# Mutating an antibody Fv against ribosome hibernation promoting factor

The target is bacterial ribosome hibernation promoting factor: MKINFSFRHMDSSEAIKNHVSAKLQRLERFEDQEMAIDTTFSVVKFQKTAEFRVSGANGTFLQTETREDLFEAIDVAIDKLDRQLSRAKAKRKHHKGNQAATPHEIG

The starting Fv, with heavy (HC) and light (LC) chains each numbered sequentially: VH: QVQLVQSGAEVKKPGASVKVSCKGSGYTSREAIIHWVRQAPGQRLEWIGEIFLYNGVTKYNQKFKGRVTLTVDISASTAYMELSSLRSEDTAVYYCARQEVISNNTIWGQGTLVTVSS VL: DVVMTQSPLSLPVTPGEPASISCRSSQSILNSNGNNPLNWYLQKPGQSPQLLIYGASNRASGVPDRFSGSGSGTDFTLKISRVEAEDVGVYYCMQSLQIPHTFGQGTKVEIK

Here is the predicted structure of the unmutated complex.
């Protein structure tokens, strides 16, 4: 798993990188080929945004959160990303065994 | 303007404990790390540990393993460092420092002299 | 522990002239993201330390631009382009890549 960090309108921060890297460890359980995570952090006045883009063999997944506390934005975005990846994995299992006439949308 | 005010000087005997407080003018943002650093007379600065205000996670210098505890009372805007089983070599000025994790702005308390003597 | 070694340990200066302080780590502190978590602090006589430089080369808020930091890996330098009387004190480098975070011995800068 490769993690890239981008900082917009702010300096890079080791505390942010360390926190994000520790939180993203859970996503290794979804890796079936080389998975890349592009992380982007920005500050505009009191609004702090964390964006996570997961790219890999199973598609692209995006989560963006904005809070007054950047670490809250990070944690919420990663939790939502985890759930999004879990749902996508479950859909792939159902499509392999699917006998129903109802089509499923991915996303 | 954030200021850190530390508790007053202490004189302790070997084997005792000391608890140093570090009060800020507001810990309204939890996007900060409180570091504790000491300086023995004529010696270099020595990092003791840190506490991340967002999640309360602590990291310690293993030199102090089992003897140091860092805590924070967010509602009181006060961080604490407790050092137990004091030895004469623990005589030092103890500093707290608040590092804002986004800007890296760092402010330091005035220091607290802890003297350990028999 | 990562050992930080400063040179010189004593640096007498004439106001208006440049000064340079070296800091060397016992092992590389370049992290996997290409950053060097290396800070410089000044402790003026009778005062608490203050942050001058973080991440090897970034000036902290309010620090005059006569202060600059450079270096990567194991070798780092703090430069003062024109020393002023208010710059006297002990300068420390510190690495924060590994726990424990560790400081250099300090460089005492004083007016000769």
């Amino acid at each position: 798993m490769k993690i890239n960090f981008s900082f917009r309108h702010m300096d890079s921060s080791e505390a942010i990188k360390n926190h994000v890297s520790a939180k993203l460890q859970r996503l290794e359980r979804f890796e079936d080929q080389e998975m890349a995570i592009d992380t982007t952090f920005s500050v505009v006045k009191f609004q702090k945004t964390a964006e996570f883009r997961v790219s890999g063999a199973n598609g692209t997944f995006l989560q963006t959160e904005t809070r007054e506390d950047l670490f809250e934005a990070i944690d919420v975005a990663i939790d939502k990303l985890d759930r999004q990846l879990s749902r996508a994995k479950a859909k792939r299992k159902h499509h392999k065994g699917n006998q129903a006439a109802t089509p499923h949308e991915i996303g | 303007q954030v200021q850190l005010v530390q508790s007053g000087a202490e004189v302790k005997k070997p084997g005792a404990s000391v608890k140093v407080s570090c009060k800020g003018s507001g810990y309204t943002s939890r996007e900060a790390i409180i570091h504790w650093v000491r300086q023995a007379p004529g010696q270099r600065l020595e990092w003791i540990g840190e506490i991340f205000l967002y999640n309360g996670v602590t990291k310690y210098n293993q030199k102090f393993k089992g003897r140091v505890t860092l805590t924070v009372d967010i509602s009181a805007s006060t961080a604490y460092m407790e050092l137990s089983s004091l030895r004469s070599e623990d005589t030092a000025v103890y500093y707290c420092a608040r590092q804002e994790v986004i800007s890296n702005n760092t402010i330091w308390g005035q220091g607290t002299l802890v003297t350990v003597s028999s | 522990d990562v050992v930080m070694t400063q040179s010189p340990l004593s640096l007498p200066v004439t106001p208006g002239e440049p000064a340079s302080i070296s800091c060397r780590s016992s092992q590389s502190i370049l992290n996997s993201n290409g950053n060097n978590p290396l800070n410089w602090y000044l402790q003026k006589p009778g005062q608490s330390p203050q942050l001058l430089i973080y991440g090897a080369s970034n000036r902290a808020s309010g620090v005059p631009d006569r202060f600059s930091g450079s270096g990567s890996g194991t070798d780092f330098t703090l430069k003062i382009s024109r020393v002023e009387a208010e710059d006297v004190g002990v300068y420390y480098c510190m690495q924060s890549l590994q726990i424990p975070h560790t400081f250099g011995q300090g460089t005492k800068v004083e007016i000769k």

All complexes described here are computer models, and the binding outcomes are predicted from them rather than measured.

## Trial 1: HC F52D

HC F52D, in CDR-H2, ranks far worse than the starting design, our first incumbent. The phenylalanine rests against target F71, whereas the aspartate variant cannot be placed reliably. A small, charged side chain is probably a poor partner for that aromatic ring.

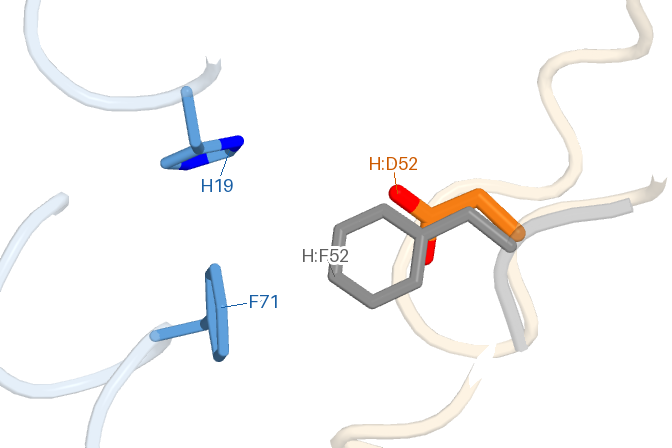
HC F52D overlaid on the earlier pose, with the old side chain gray, the new one orange, and target H19 and F71 blue. These views use one predicted model apiece and draw its polar contacts as dashes; the text follows the consensus of the predictions, so the two can differ.

## Trial 2: HC Y54I

Also in CDR-H2, HC Y54I is predicted to weaken binding greatly. The tyrosine touches target H19, D69, F71, E72 and D75, and hydrogen bonds to D75 and the F71 backbone. Isoleucine yields no dependable model, but its side chain could make neither bond.

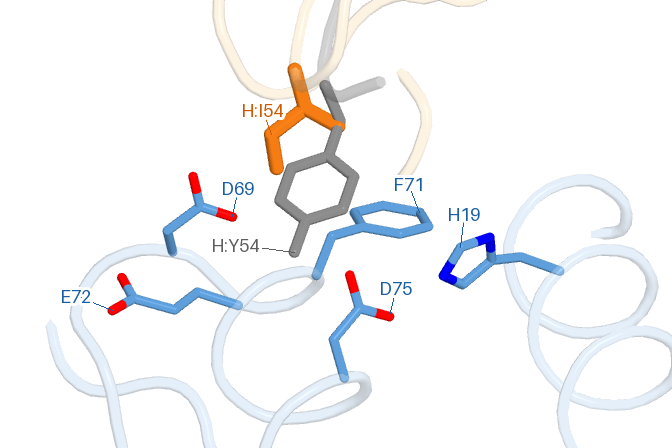
HC Y54I beside target H19, D69, F71, E72 and D75.

## Trial 3: HC Y54M

HC Y54M ranks far worse as well, and its pose is uncertain. Methionine is longer and more flexible than isoleucine, yet flexibility apparently cannot replace the tyrosine's broad ring and hydroxyl.

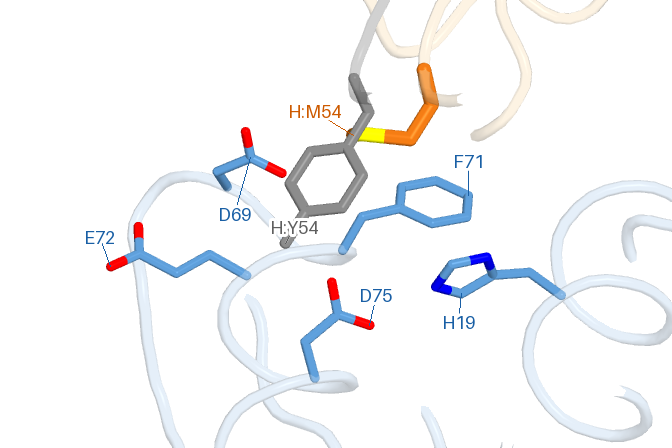
HC Y54M with target H19, D69, F71, E72 and D75.

## Trial 4: HC I102R

With HC I102R, in CDR-H3, the Fv is predicted to bind much more weakly. The isoleucine nestles among target M10, V43, K48 and L70. No trustworthy pose emerges for arginine, whose bulk and charge plausibly disagree with a largely hydrophobic patch bordered by a lysine.

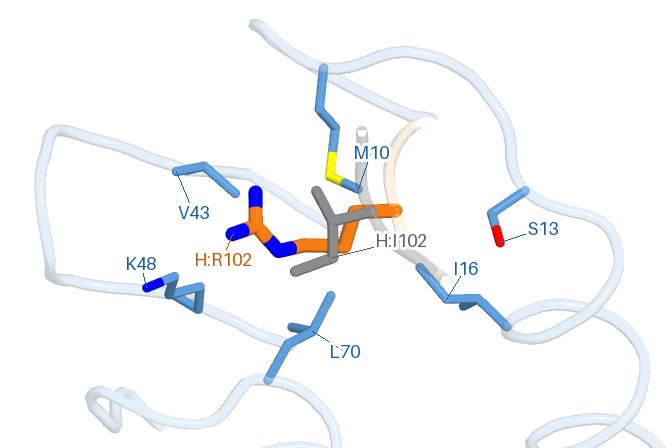
HC I102R among target residues including M10, V43, K48 and L70.

## Trial 5: HC F52Y

HC F52Y is expected to hurt, though less than aspartate there. Position 52 loses its steady contact with target F71. Nearby, HC Y54 trades its backbone hydrogen bond from target F71 to A15 and loses contact with D69 and E72, while HC V101 picks up target I16. One added hydroxyl seems enough to disturb the neighbours.

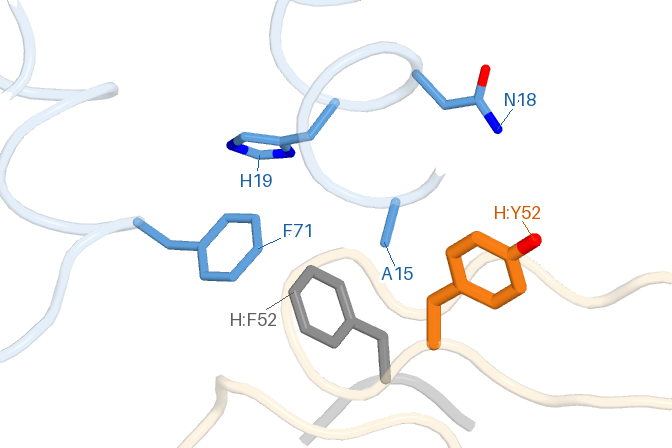
HC F52Y near target A15, N18, H19 and F71.

## Trial 6: HC Y54R

A large loss of binding is predicted for HC Y54R. Arginine might seem suited to the tyrosine's acidic neighbours, target D69, E72 and D75, but the variant has no reliable pose. Together, the substitutions here suggest that tyrosine's shape and hydrogen bonds matter more than charge or hydrophobicity alone.

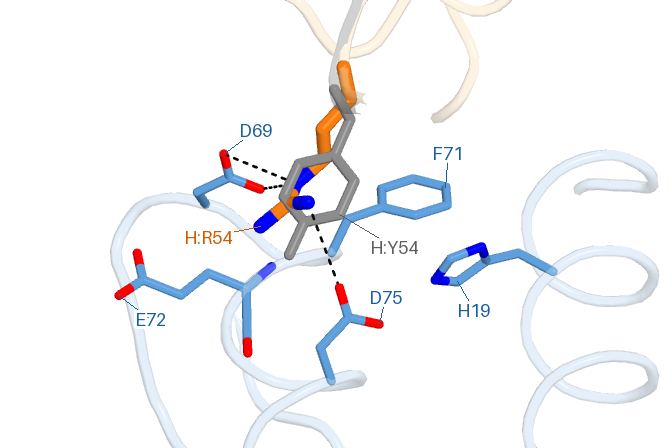
HC Y54R alongside target H19, D69, F71, E72 and D75.

## Trial 7: LC N31Y

LC N31Y, in CDR-L1, ranks worse. The asparagine hydrogen bonds to target E14, and a bulky ring may be unable to preserve that bond, although the variant's geometry is too uncertain to tell.

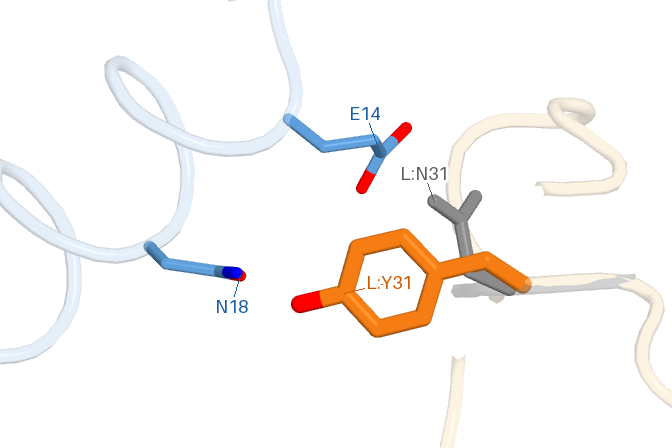
LC N31Y with target E14 and N18.

## Trial 8: LC P37N

Predicted binding is about the same with LC P37N, also in CDR-L1. Proline and asparagine both merely graze target E14, so little changes at the interface. The starting design remains the incumbent.

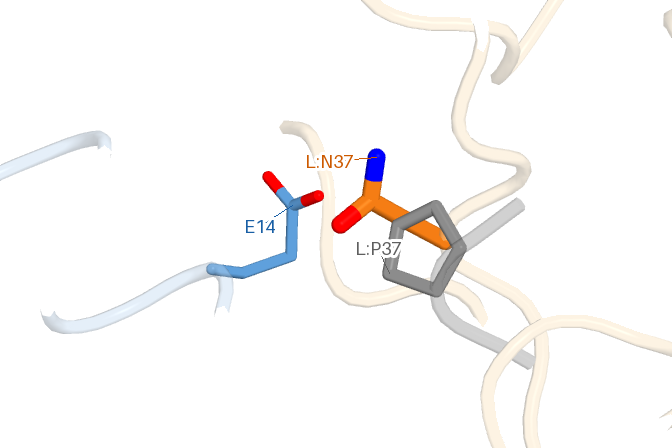
LC P37N next to target E14.

## Trial 9: LC N33D

LC N33D is predicted to strengthen binding and is carried forward. This CDR-L1 asparagine lies against target F5 and K17. Aspartate gives up F5, keeps the K17 contact, and adds a salt bridge to K17 and a hydrogen bond to target S12.

The salt bridge probably outweighs the cost of sitting near target E14, another negative charge. Elsewhere, HC Y54 loses contact with target E72, and HC V101 gains target I16 while losing its backbone hydrogen bond to S13.

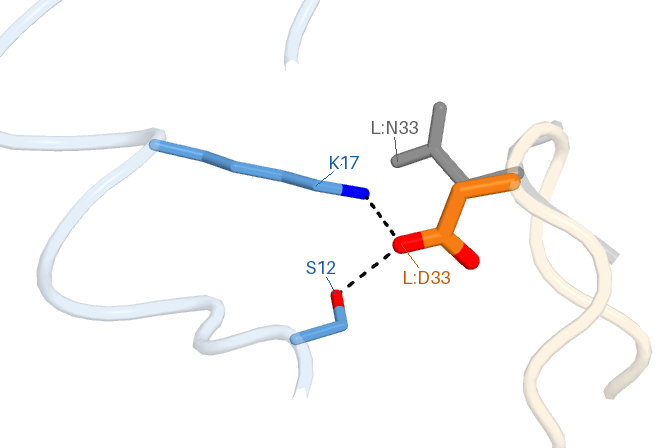
LC N33D with target S12 and K17, the old binder overlaid on the new pose.

## Trial 10: LC P37L

Adding LC P37L gives a design that ranks better and becomes the incumbent. Proline has no consistent contact with the target, while leucine reaches target E14. The added packing likely explains the gain, which comes even though LC D33 loses its hydrogen bond to target S12.

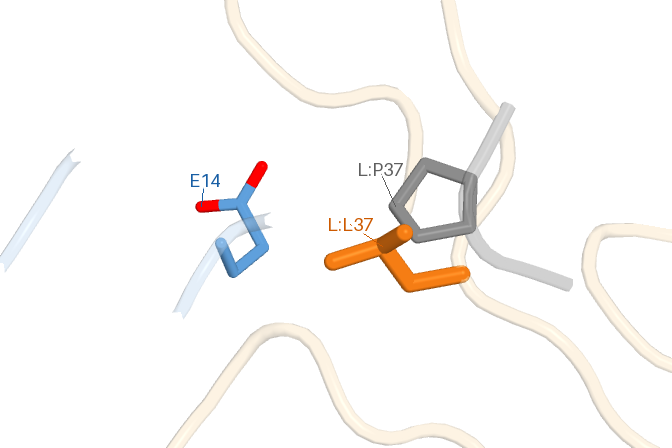
LC P37L beside target E14.

## Trial 11: LC L37R

LC L37R is expected to hurt, so leucine stays. Arginine keeps the contact with target E14 and adds a salt bridge to it, so the contacts alone do not explain the result. One possibility is that stripping water from the charged group costs more than the pairing returns.

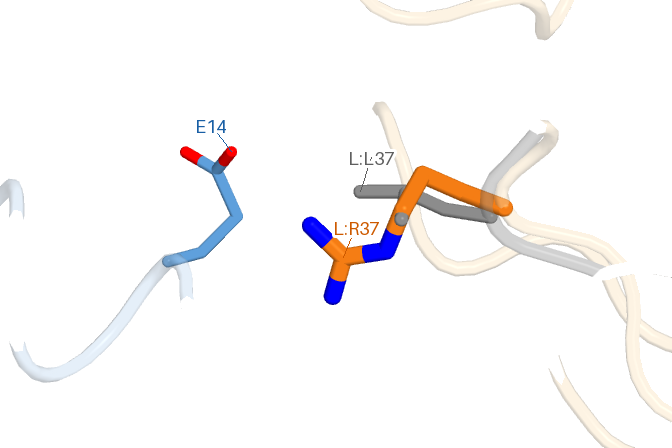
LC L37R and target E14.

## Trial 12: HC E31I

HC E31I, in CDR-H1, ranks far worse than the incumbent. The glutamate forms a salt bridge with target K48, hydrogen bonds to the L70 backbone and touches D69 and F71. Isoleucine retains only the packing, and HC I102 also loses its contacts with target M10, V43 and K48. Removing a like charge near target D69 apparently does not compensate.

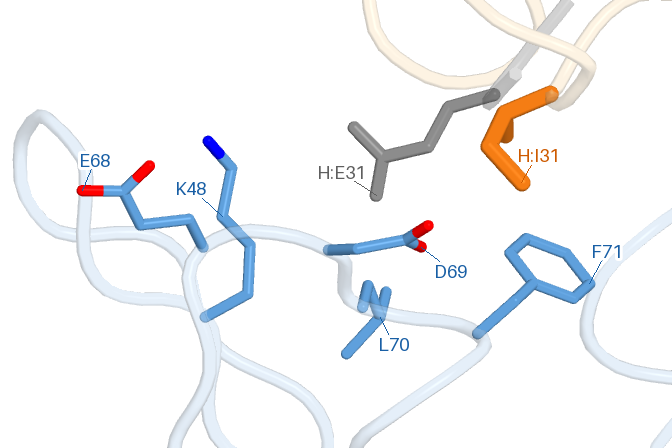
HC E31I amid target K48, E68, D69, L70 and F71.

## Trial 13: HC N55S

The Fv carrying HC N55S, in CDR-H2, is predicted to bind more tightly and takes over as the incumbent. Asparagine only brushes target H19, and serine makes no persistent target contact. The contacts offer no clear reason for the gain.

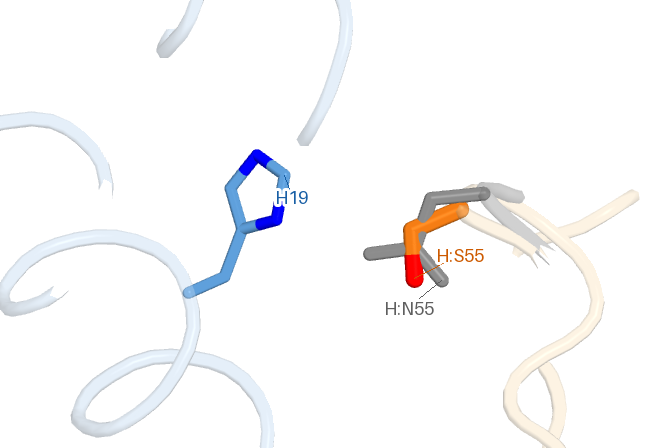
HC N55S near target H19.

## Trial 14: LC N35D

LC N35D, in CDR-L1, leaves the ranking essentially unchanged and is not kept. Either residue hydrogen bonds to target S12. Meanwhile, LC D33 loses both its packing against target K17 and its unfavorable closeness to E14, changes that may offset each other.

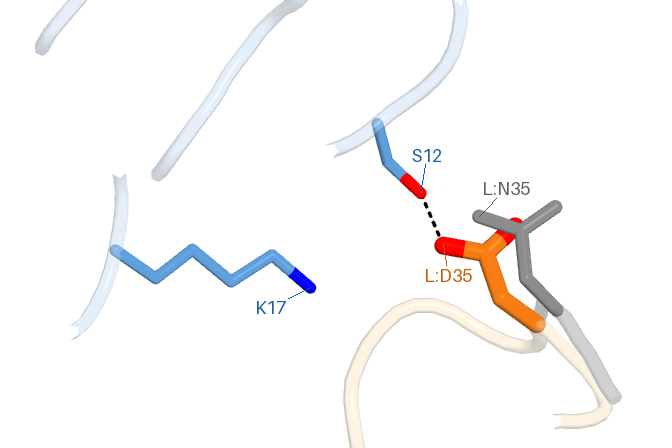
LC N35D with target S12 and K17.

## Trial 15: HC E31Y

HC E31Y is predicted to weaken binding sharply, and the incumbent stands. Tyrosine still touches target D69 and F71 and adds a hydrogen bond to D69, but forfeits the K48 salt bridge and the L70 backbone bond. HC Y54 also loses its contacts with target D69 and E72 and its bond to the F71 backbone, although HC V101 regains its bond to target S13. As with isoleucine, the glutamate's polar links appear hard to replace.

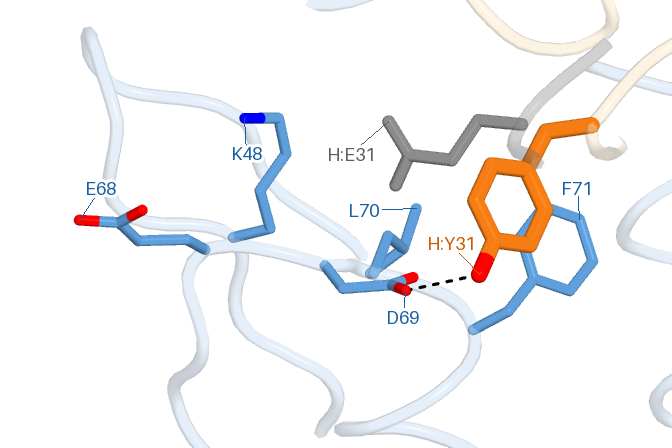
HC E31Y amid target K48, E68, D69, L70 and F71.

## The resulting design

The overall best is LC N33D + LC P37L + HC N55S, which ranks far better than the start and has a confidently modelled interface.

Its sequence: VH: QVQLVQSGAEVKKPGASVKVSCKGSGYTSREAIIHWVRQAPGQRLEWIGEIFLYSGVTKYNQKFKGRVTLTVDISASTAYMELSSLRSEDTAVYYCARQEVISNNTIWGQGTLVTVSS VL: DVVMTQSPLSLPVTPGEPASISCRSSQSILNSDGNNLLNWYLQKPGQSPQLLIYGASNRASGVPDRFSGSGSGTDFTLKISRVEAEDVGVYYCMQSLQIPHTFGQGTKVEIK

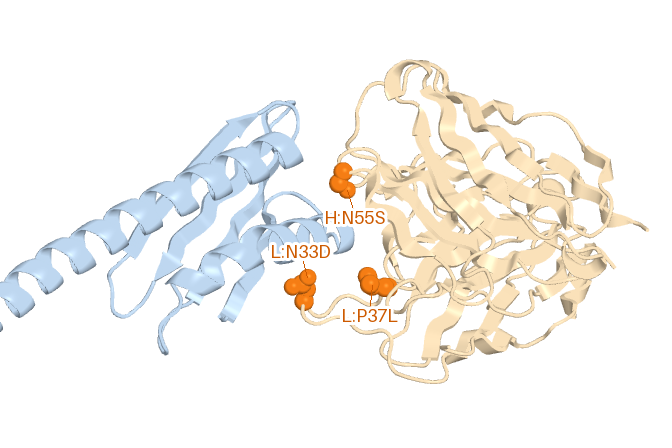
The final complex, with the target pale blue, the binder pale orange, and LC N33D + LC P37L + HC N55S as orange spheres.

## What this target wants from a binder

On the heavy chain, the predictions favor glutamate at HC 31 to pair with target K48, phenylalanine at HC 52 against target F71, tyrosine at HC 54 to hydrogen bond with target D75 and the F71 backbone, and hydrophobic isoleucine at HC 102 among target M10, V43 and L70. Every replacement tried at these positions ranks worse, usually far worse. Serine is preferred to asparagine at HC 55, for unclear reasons.

On the light chain, they favor aspartate at LC 33 facing target K17, leucine at LC 37 against target E14, and asparagine at LC 31 to hydrogen bond with that same glutamate. LC 35 accepts either asparagine or aspartate opposite target S12.

The models argue against putting charge into the hydrophobic contacts, swapping the polar residues at HC 31 and LC 31 for large rings, or assuming that an opposite charge must help: arginine ranks worse at both HC 54 and LC 37 despite acidic target residues nearby.